Scientist: The target is a phage tail assembly chaperone from Nitrosomonas: MFKIEQQKTVIWPVPVSIPRDGGRITRSTFDAEFELLPQNEFTAIYQQDGGNDEDLLRRVLVGWQGVADPDGDPFDYSEERRELLIGIPYVRTALVSAYLDCSFGKAAARKN

The starting antibody Fv, numbered sequentially along each chain, is: VH: QVQLQQWGAGLLKPSETLSLTCGVYGEFNGDYLWSWVRQPPGKRLEWIGEIDYDGSTNYHPSLKSRVTISLDMSKNQFSLNLTSVTAADTAVYFCARDAVTPWEKDIPWGQGTLVTVSS VL: DIQMTQSPSFVSASVGDRVTITCRASQGIEVLLAWYQQKPGKAPKLVIYAAVLRGSGVPSRFSGSGSGTEFTLTISSLQPEDFATYYCQHQGSPWSFGQGTKLEIK

Backbone model:
Amino acid sequence: MFKIEQQKTVIWPVPVSIPRDGGRITRSTFDAEFELLPQNEFTAIYQQDGGNDEDLLRRVLVGWQGVADPDGDPFDYSEERRELLIGIPYVRTALVSAYLDCSFGKAAARKN
Amino acid sequence: QVQLQQWGAGLLKPSETLSLTCGVYGEFNGDYLWSWVRQPPGKRLEWIGEIDYDGSTNYHPSLKSRVTISLDMSKNQFSLNLTSVTAADTAVYFCARDAVTPWEKDIPWGQGTLVTVSS
Amino acid sequence: DIQMTQSPSFVSASVGDRVTITCRASQGIEVLLAWYQQKPGKAPKLVIYAAVLRGSGVPSRFSGSGSGTEFTLTISSLQPEDFATYYCQHQGSPWSFGQGTKLEIK
Repeated sequence: MFKIEQQKTVIWPVPVSIPRDGGRITRSTFDAEFELLPQNEFTAIYQQDGGNDEDLLRRVLVGWQGVADPDGDPFDYSEERRELLIGIPYVRTALVSAYLDCSFGKAAARKN
Repeated sequence: QVQLQQWGAGLLKPSETLSLTCGVYGEFNGDYLWSWVRQPPGKRLEWIGEIDYDGSTNYHPSLKSRVTISLDMSKNQFSLNLTSVTAADTAVYFCARDAVTPWEKDIPWGQGTLVTVSS
Repeated sequence: DIQMTQSPSFVSASVGDRVTITCRASQGIEVLLAWYQQKPGKAPKLVIYAAVLRGSGVPSRFSGSGSGTEFTLTISSLQPEDFATYYCQHQGSPWSFGQGTKLEIK
């Protein structure tokens, strides 16, 4: 019996560049779980009125591991906590960049 | 923020070797590809080639026999050599940085160097 | 080698106009398409990447659309500073640029 699979999710590293006083950058990495979209669904998010990075991430970010709150306690994924993370500009930028790398493979396309 | 500054001789005679250097002020690591692009007067941008942090190169097939791109990691620089130049090589030459992981919101470019090959 | 073809080659428009520029790739390139703005004597500046994402500091009047082989750059309300030549670029290896579209004000 042939069975059409649902969209698969992948676990993918998210390198984050954290801005610090004096223009210094601290780098840290966590793992995100992404649901991969077909290219036309990806572009449609940005082509609708008001479409933005948060809309993408609300659609594709479905989990994570290795995130802690300021006290060092696990900051487990929930949709409420997703809103908090994607509201942080440097986290949002890192998540979008990681999703694009995972989904469309720019580095692989450049080296081949 | 990263800045790219480029230098080298801008006036050549036919058969000479074009040599340009691009200095990188800021992040210089394995996350990036380092590219040279040229633009003949009034014409489109033409990609010349690129070099990875590990020294791997990829060149435009039409230039491959004459072009060498090199890294100098101790000076945060990369360079372009193009041998046996002719008047057809007259162009503004630019260096640029692209991300290996794809998706930075800016691609830094050097200021451009006009290279003229006289007759 | 992937070839990029732009149309039109030249646009004459007034401040406030909507301007649309089209780019066609000779093969499917998914969303690996950038748009650049270049003013005389200057390096190109990234306007759009990944077909639809705005570059750093790019005003919201700039938008990109398309995927696969057909792509469009739109300026929804042209401003005086938007005079430039616009190039599409395949972001894969090798980089490949369109022939350019020169945008002039009436």

Colleague: All structures and binding effects here are model predictions, so experiments might show something different.

Scientist: If the binder carries heavy-chain S35→A and light-chain E30→K, does binding get stronger?

Colleague: No, predicted binding weakens sharply. Originally, S35 in CDR-H1 grazes target R110, and E30 in CDR-L1 grazes target Q39 and F104. The variant has no reliable pose. The charge reversal may hurt, but such faint contacts don't explain the loss.

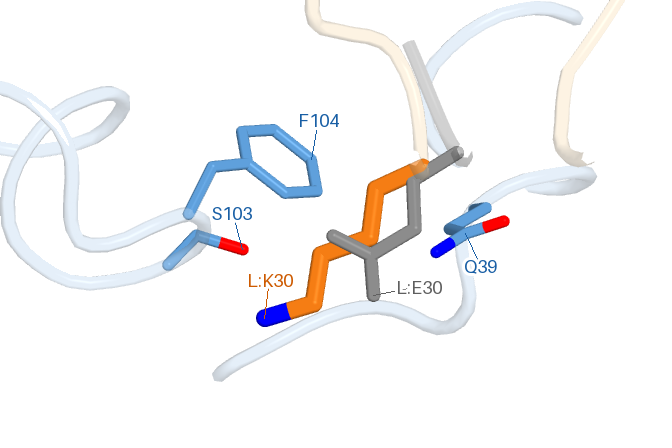
Light-chain E30→K near target Q39 and F104, with the old side chain gray, the new one orange and target residues blue. Each close-up shows one of several predicted models, with close polar atoms joined by dashes; a bond that most other predictions lack is treated as absent in the text.

Scientist: Are heavy-chain T101→S and P102→V bad news?

Colleague: No, the prediction is neutral. In CDR-H3, serine only brushes target D101, where threonine packs. Valine supplies the backbone NH that proline lacks, and its backbone hydrogen-bonds to target K106. Gains and losses may cancel.

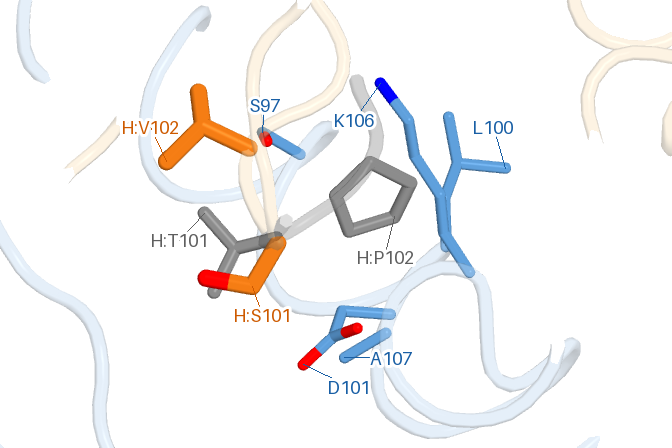
Heavy-chain T101→S and P102→V near target D101, K106 and A107.

Scientist: Does heavy-chain P102→L with light-chain Y49→S retain, exceed or fall short of the working design's binding?

Colleague: It falls short in the prediction. Leucine reaches target F104, while proline has no steady partner. However, shrinking framework Y49 removes a light touch on target L100, and heavy-chain D52 loses its salt bridge to target K111.

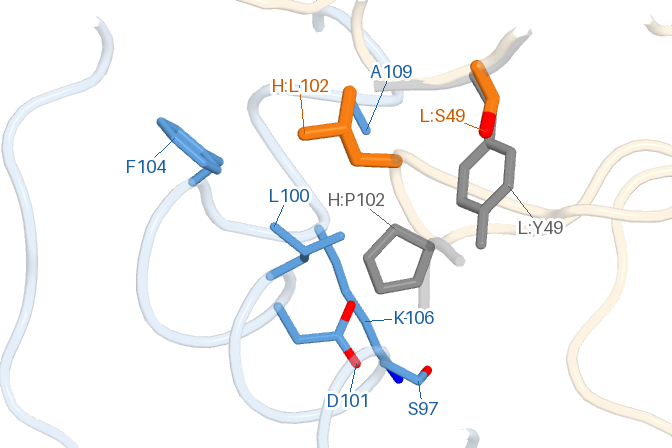
Heavy-chain P102→L and light-chain Y49→S near target L100 and F104.

Scientist: Would heavy-chain W103→Y and light-chain G92→N strengthen binding?

Colleague: No, modelled binding stays about the same. Tryptophan covers target L100, D101 and F104; the smaller tyrosine keeps L100 and adds S97 and K106. In CDR-L3, asparagine trades glycine's backbone bond with target R110 for a hydrogen bond to A107. Either aromatic seems workable.

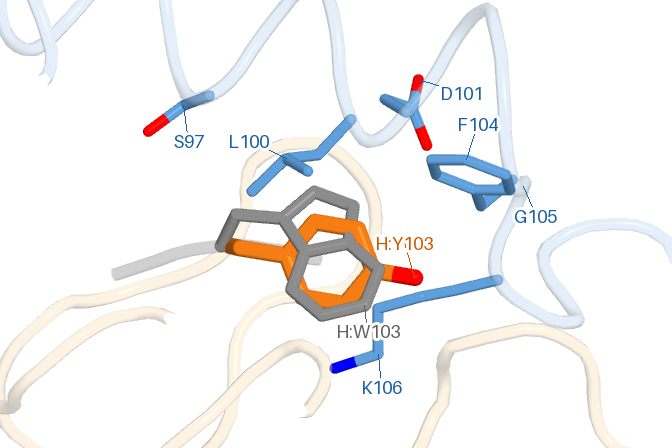
Heavy-chain W103→Y near target S97, L100, F104 and K106.

Scientist: Is heavy-chain P102→L with light-chain S93→N bad for binding?

Colleague: No, it is predicted to be neutral. Asparagine keeps serine's packing on target R110 and adds a hydrogen bond to its backbone, while leucine only skims the target. Leucine being tolerated here casts suspicion on light-chain Y49→S in the previous leucine variant, without proving it responsible.

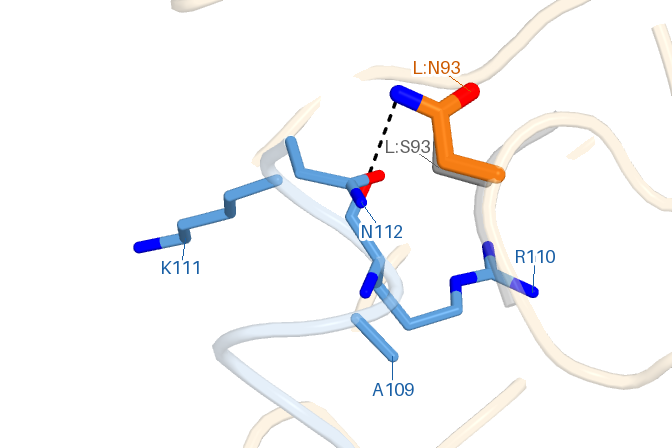
Light-chain S93→N near target R110 and K111.

Scientist: How do heavy-chain D98→E and P102→E with light-chain S93→V compare with the working design?

Colleague: They retain its predicted binding. The longer E98 keeps aspartate's salt bridge to target R110 and adds one to K106. E102 makes only glancing contact, and valine packs on target R110 as serine does. An extra charge pair brings no net benefit here.

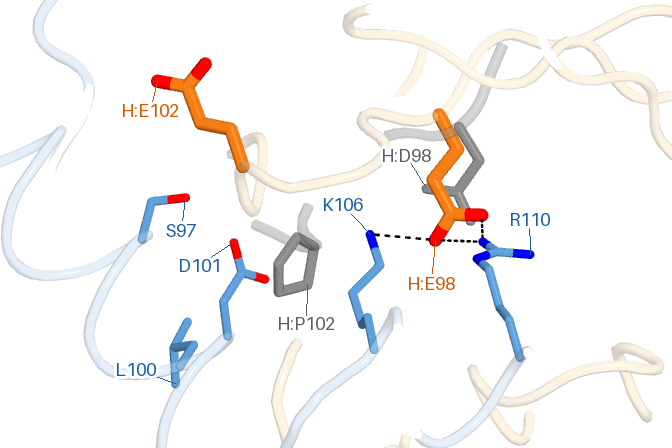
Heavy-chain D98→E and P102→E near target K106 and R110.

Scientist: With heavy-chain V100→W and light-chain E30→Q, does binding strengthen?

Colleague: No, it is expected to weaken. V100 in CDR-H3 just brushes target K111, and E30 is similarly peripheral. The variant's pose is uncertain, so neither tryptophan's bulk nor the lost charge can be singled out.

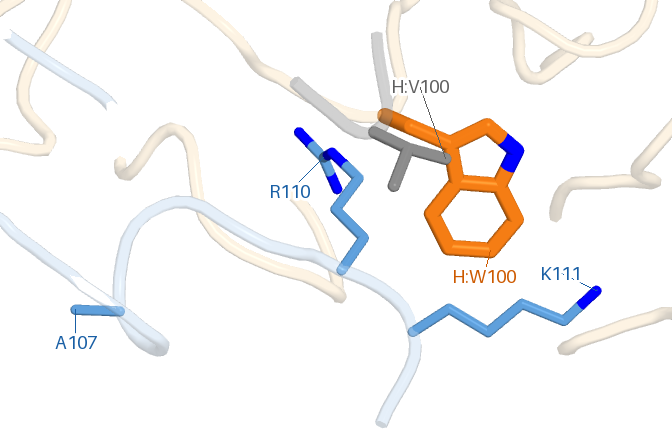
Heavy-chain V100→W near target R110 and K111.

Scientist: Are heavy-chain D54→S and K105→N with light-chain V31→M bad news?

Colleague: No, good news: predicted binding rises, and this becomes the working design. Methionine keeps valine's contact with target F104 and exchanges F42 for Q39 and T43. N105 gives up lysine's salt bridge to target D53, while position 54 in CDR-H2 makes no steady contact either way. No single mutation can take the credit.

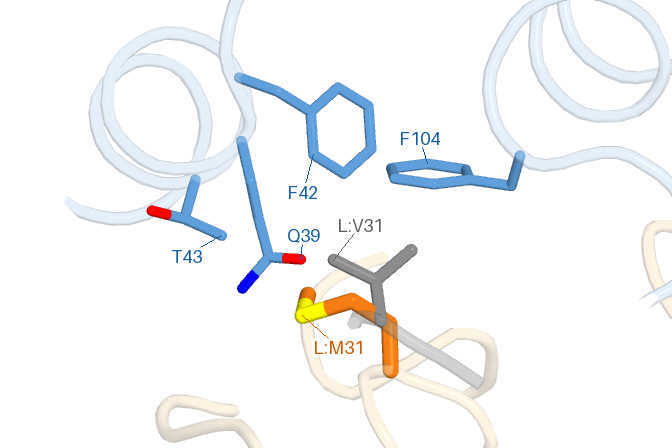
Light-chain V31→M near target Q39, F42, T43 and F104.

Scientist: Where do heavy-chain E50→G, V100→F and N105→K leave binding?

Colleague: Far short of the working design, by prediction. Lysine restores the bridge to target D53, and phenylalanine goes beyond valine's light contacts to pack on target N112. But glycine removes E50's salt bridge to target R110, and heavy-chain L33 also loses that arginine. Losing this support may matter in this pose.

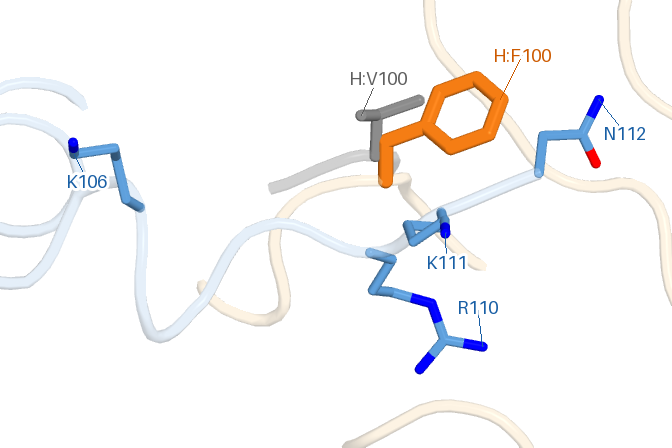
Heavy-chain V100→F near target R110, K111 and N112.

Scientist: If the binder carries heavy-chain V100→G and T101→I, does it bind more strongly?

Colleague: No, computed binding weakens instead. Both positions barely reach the target before or after, glycine near R110 and isoleucine near D101, so the contacts explain little. Added flexibility or the loss of threonine's hydroxyl might unsettle CDR-H3.

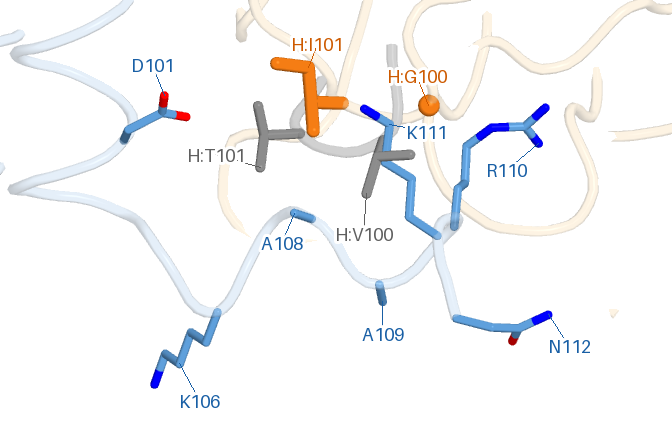
Heavy-chain V100→G and T101→I near target D101, R110 and K111.

Scientist: Do heavy-chain P102→G and light-chain L32→F hurt?

Colleague: No, predicted binding holds level, so neither is kept. Glycine gains a backbone hydrogen bond to target D101. In CDR-L1, phenylalanine swaps leucine's contact with target A108 for F104, G105 and A109. Heavy-chain W103 meanwhile loses target F104, perhaps offsetting the gain.

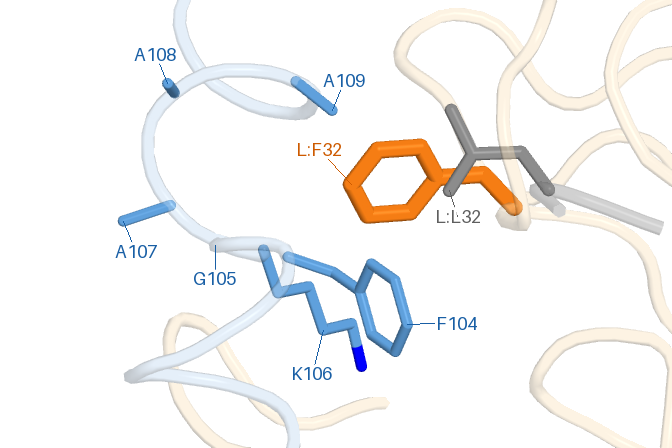
Light-chain L32→F near target F104, G105, A108 and A109.

Scientist: How does that same pair, heavy-chain P102→G and light-chain L32→F, compare when joined by heavy-chain D98→T?

Colleague: It far exceeds the working design's predicted binding, and all three mutations carry forward. The pose shifts: F32 packs on target F104, A107 and R110, G102 grazes target A107 and A108, and heavy-chain T101 pairs backbone to backbone with A107. Heavy-chain E50's bridge to target R110 disappears, so it is dispensable here.

Only D98→T separates this from the previous step, so it makes the difference in this background. Neither residue at 98 steadily touches the target, although D98 bridges to target K106 in the previous variant. Removing the charge may free the loop to settle differently.

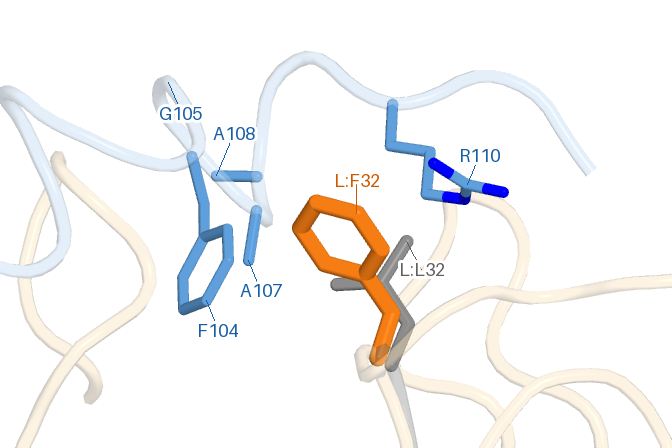
Light-chain L32→F near target F104, A107 and R110.

Scientist: Would heavy-chain G102→F with light-chain F32→P and S93→R strengthen binding?

Colleague: No, modelled binding drops steeply, with no dependable pose. Proline removes the ring lying against target F104, and phenylalanine adds bulk beside target A107 and A108. S93 pairs its backbone with target R110 and N112, where another arginine might be repelled. Any of these could contribute.

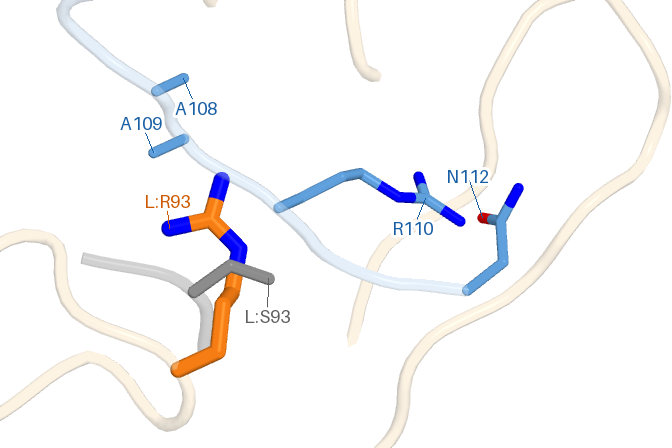
Light-chain S93→R near target R110 and N112.

Scientist: Are light-chain F32→W, L53→W and G92→A bad news?

Colleague: Yes, predicted binding suffers badly, and the pose cannot be trusted. In the working design, F32 sits against target F104, L53 in CDR-L2 rests on target F42 and Y46, and G92 skims target A107, R110 and N112. Every replacement is larger, so crowding is plausible.

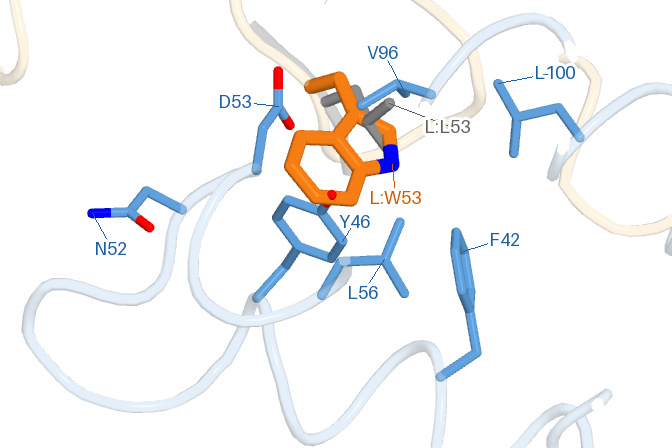
Light-chain L53→W, laid onto the earlier design's pose, near target F42 and Y46.

Scientist: Does heavy-chain A99→T with light-chain M31→V retain, exceed or fall short of the working design's binding?

Colleague: It exceeds it in the prediction, and both are kept. Threonine in CDR-H3 lightly touches target A108, where alanine has no steady contact. Valine keeps methionine's packing on target Q39, F42 and F104, while light-chain V52 picks up T43. The fit may be snugger, though neither mutation is isolated.

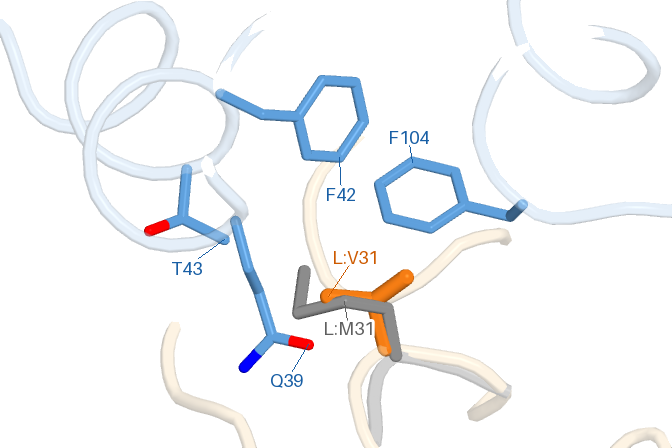
Light-chain M31→V near target Q39, F42, T43 and F104.

Scientist: Which design comes out best overall?

Colleague: This one, with a confident modelled interface and far better predicted binding than the start. It carries heavy-chain D54→S, D98→T, A99→T, P102→G and K105→N, plus light-chain L32→F: VH: QVQLQQWGAGLLKPSETLSLTCGVYGEFNGDYLWSWVRQPPGKRLEWIGEIDYSGSTNYHPSLKSRVTISLDMSKNQFSLNLTSVTAADTAVYFCARTTVTGWENDIPWGQGTLVTVSS VL: DIQMTQSPSFVSASVGDRVTITCRASQGIEVFLAWYQQKPGKAPKLVIYAAVLRGSGVPSRFSGSGSGTEFTLTISSLQPEDFATYYCQHQGSPWSFGQGTKLEIK

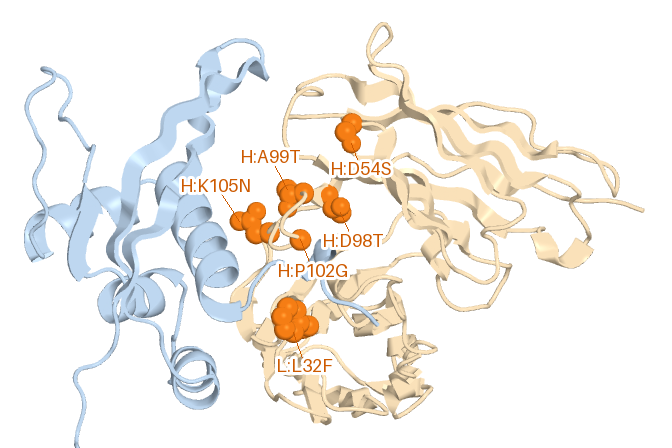
The whole final complex, with the target pale blue, the binder pale orange and side chains that differ from the start as orange spheres.

Scientist: What does this target want from a binder?

Colleague: The predictions favor moderately sized hydrophobic side chains at light-chain 31, 52 and 53 against the target's F42 and Y46 helix. They favor phenylalanine at light-chain 32 beside target F104, and aromatics at heavy-chain 103 and light-chain 49 over target L100.

The target's tail is held by polar contacts. Heavy-chain T101 pairs with the backbone of A107 and A108, light-chain S93 with that of R110 and N112, and light-chain E30 forms a salt bridge to R110. Uncharged threonine at heavy-chain 98 is favored alongside heavy-chain G102 and light-chain F32.

Although the evidence comes from combined mutations, the predictions argue against removing light-chain E30's charge, replacing heavy-chain V100, or enlarging light-chain 32, 53 and 92 together. Extra salt bridges are no guarantee of better predicted binding.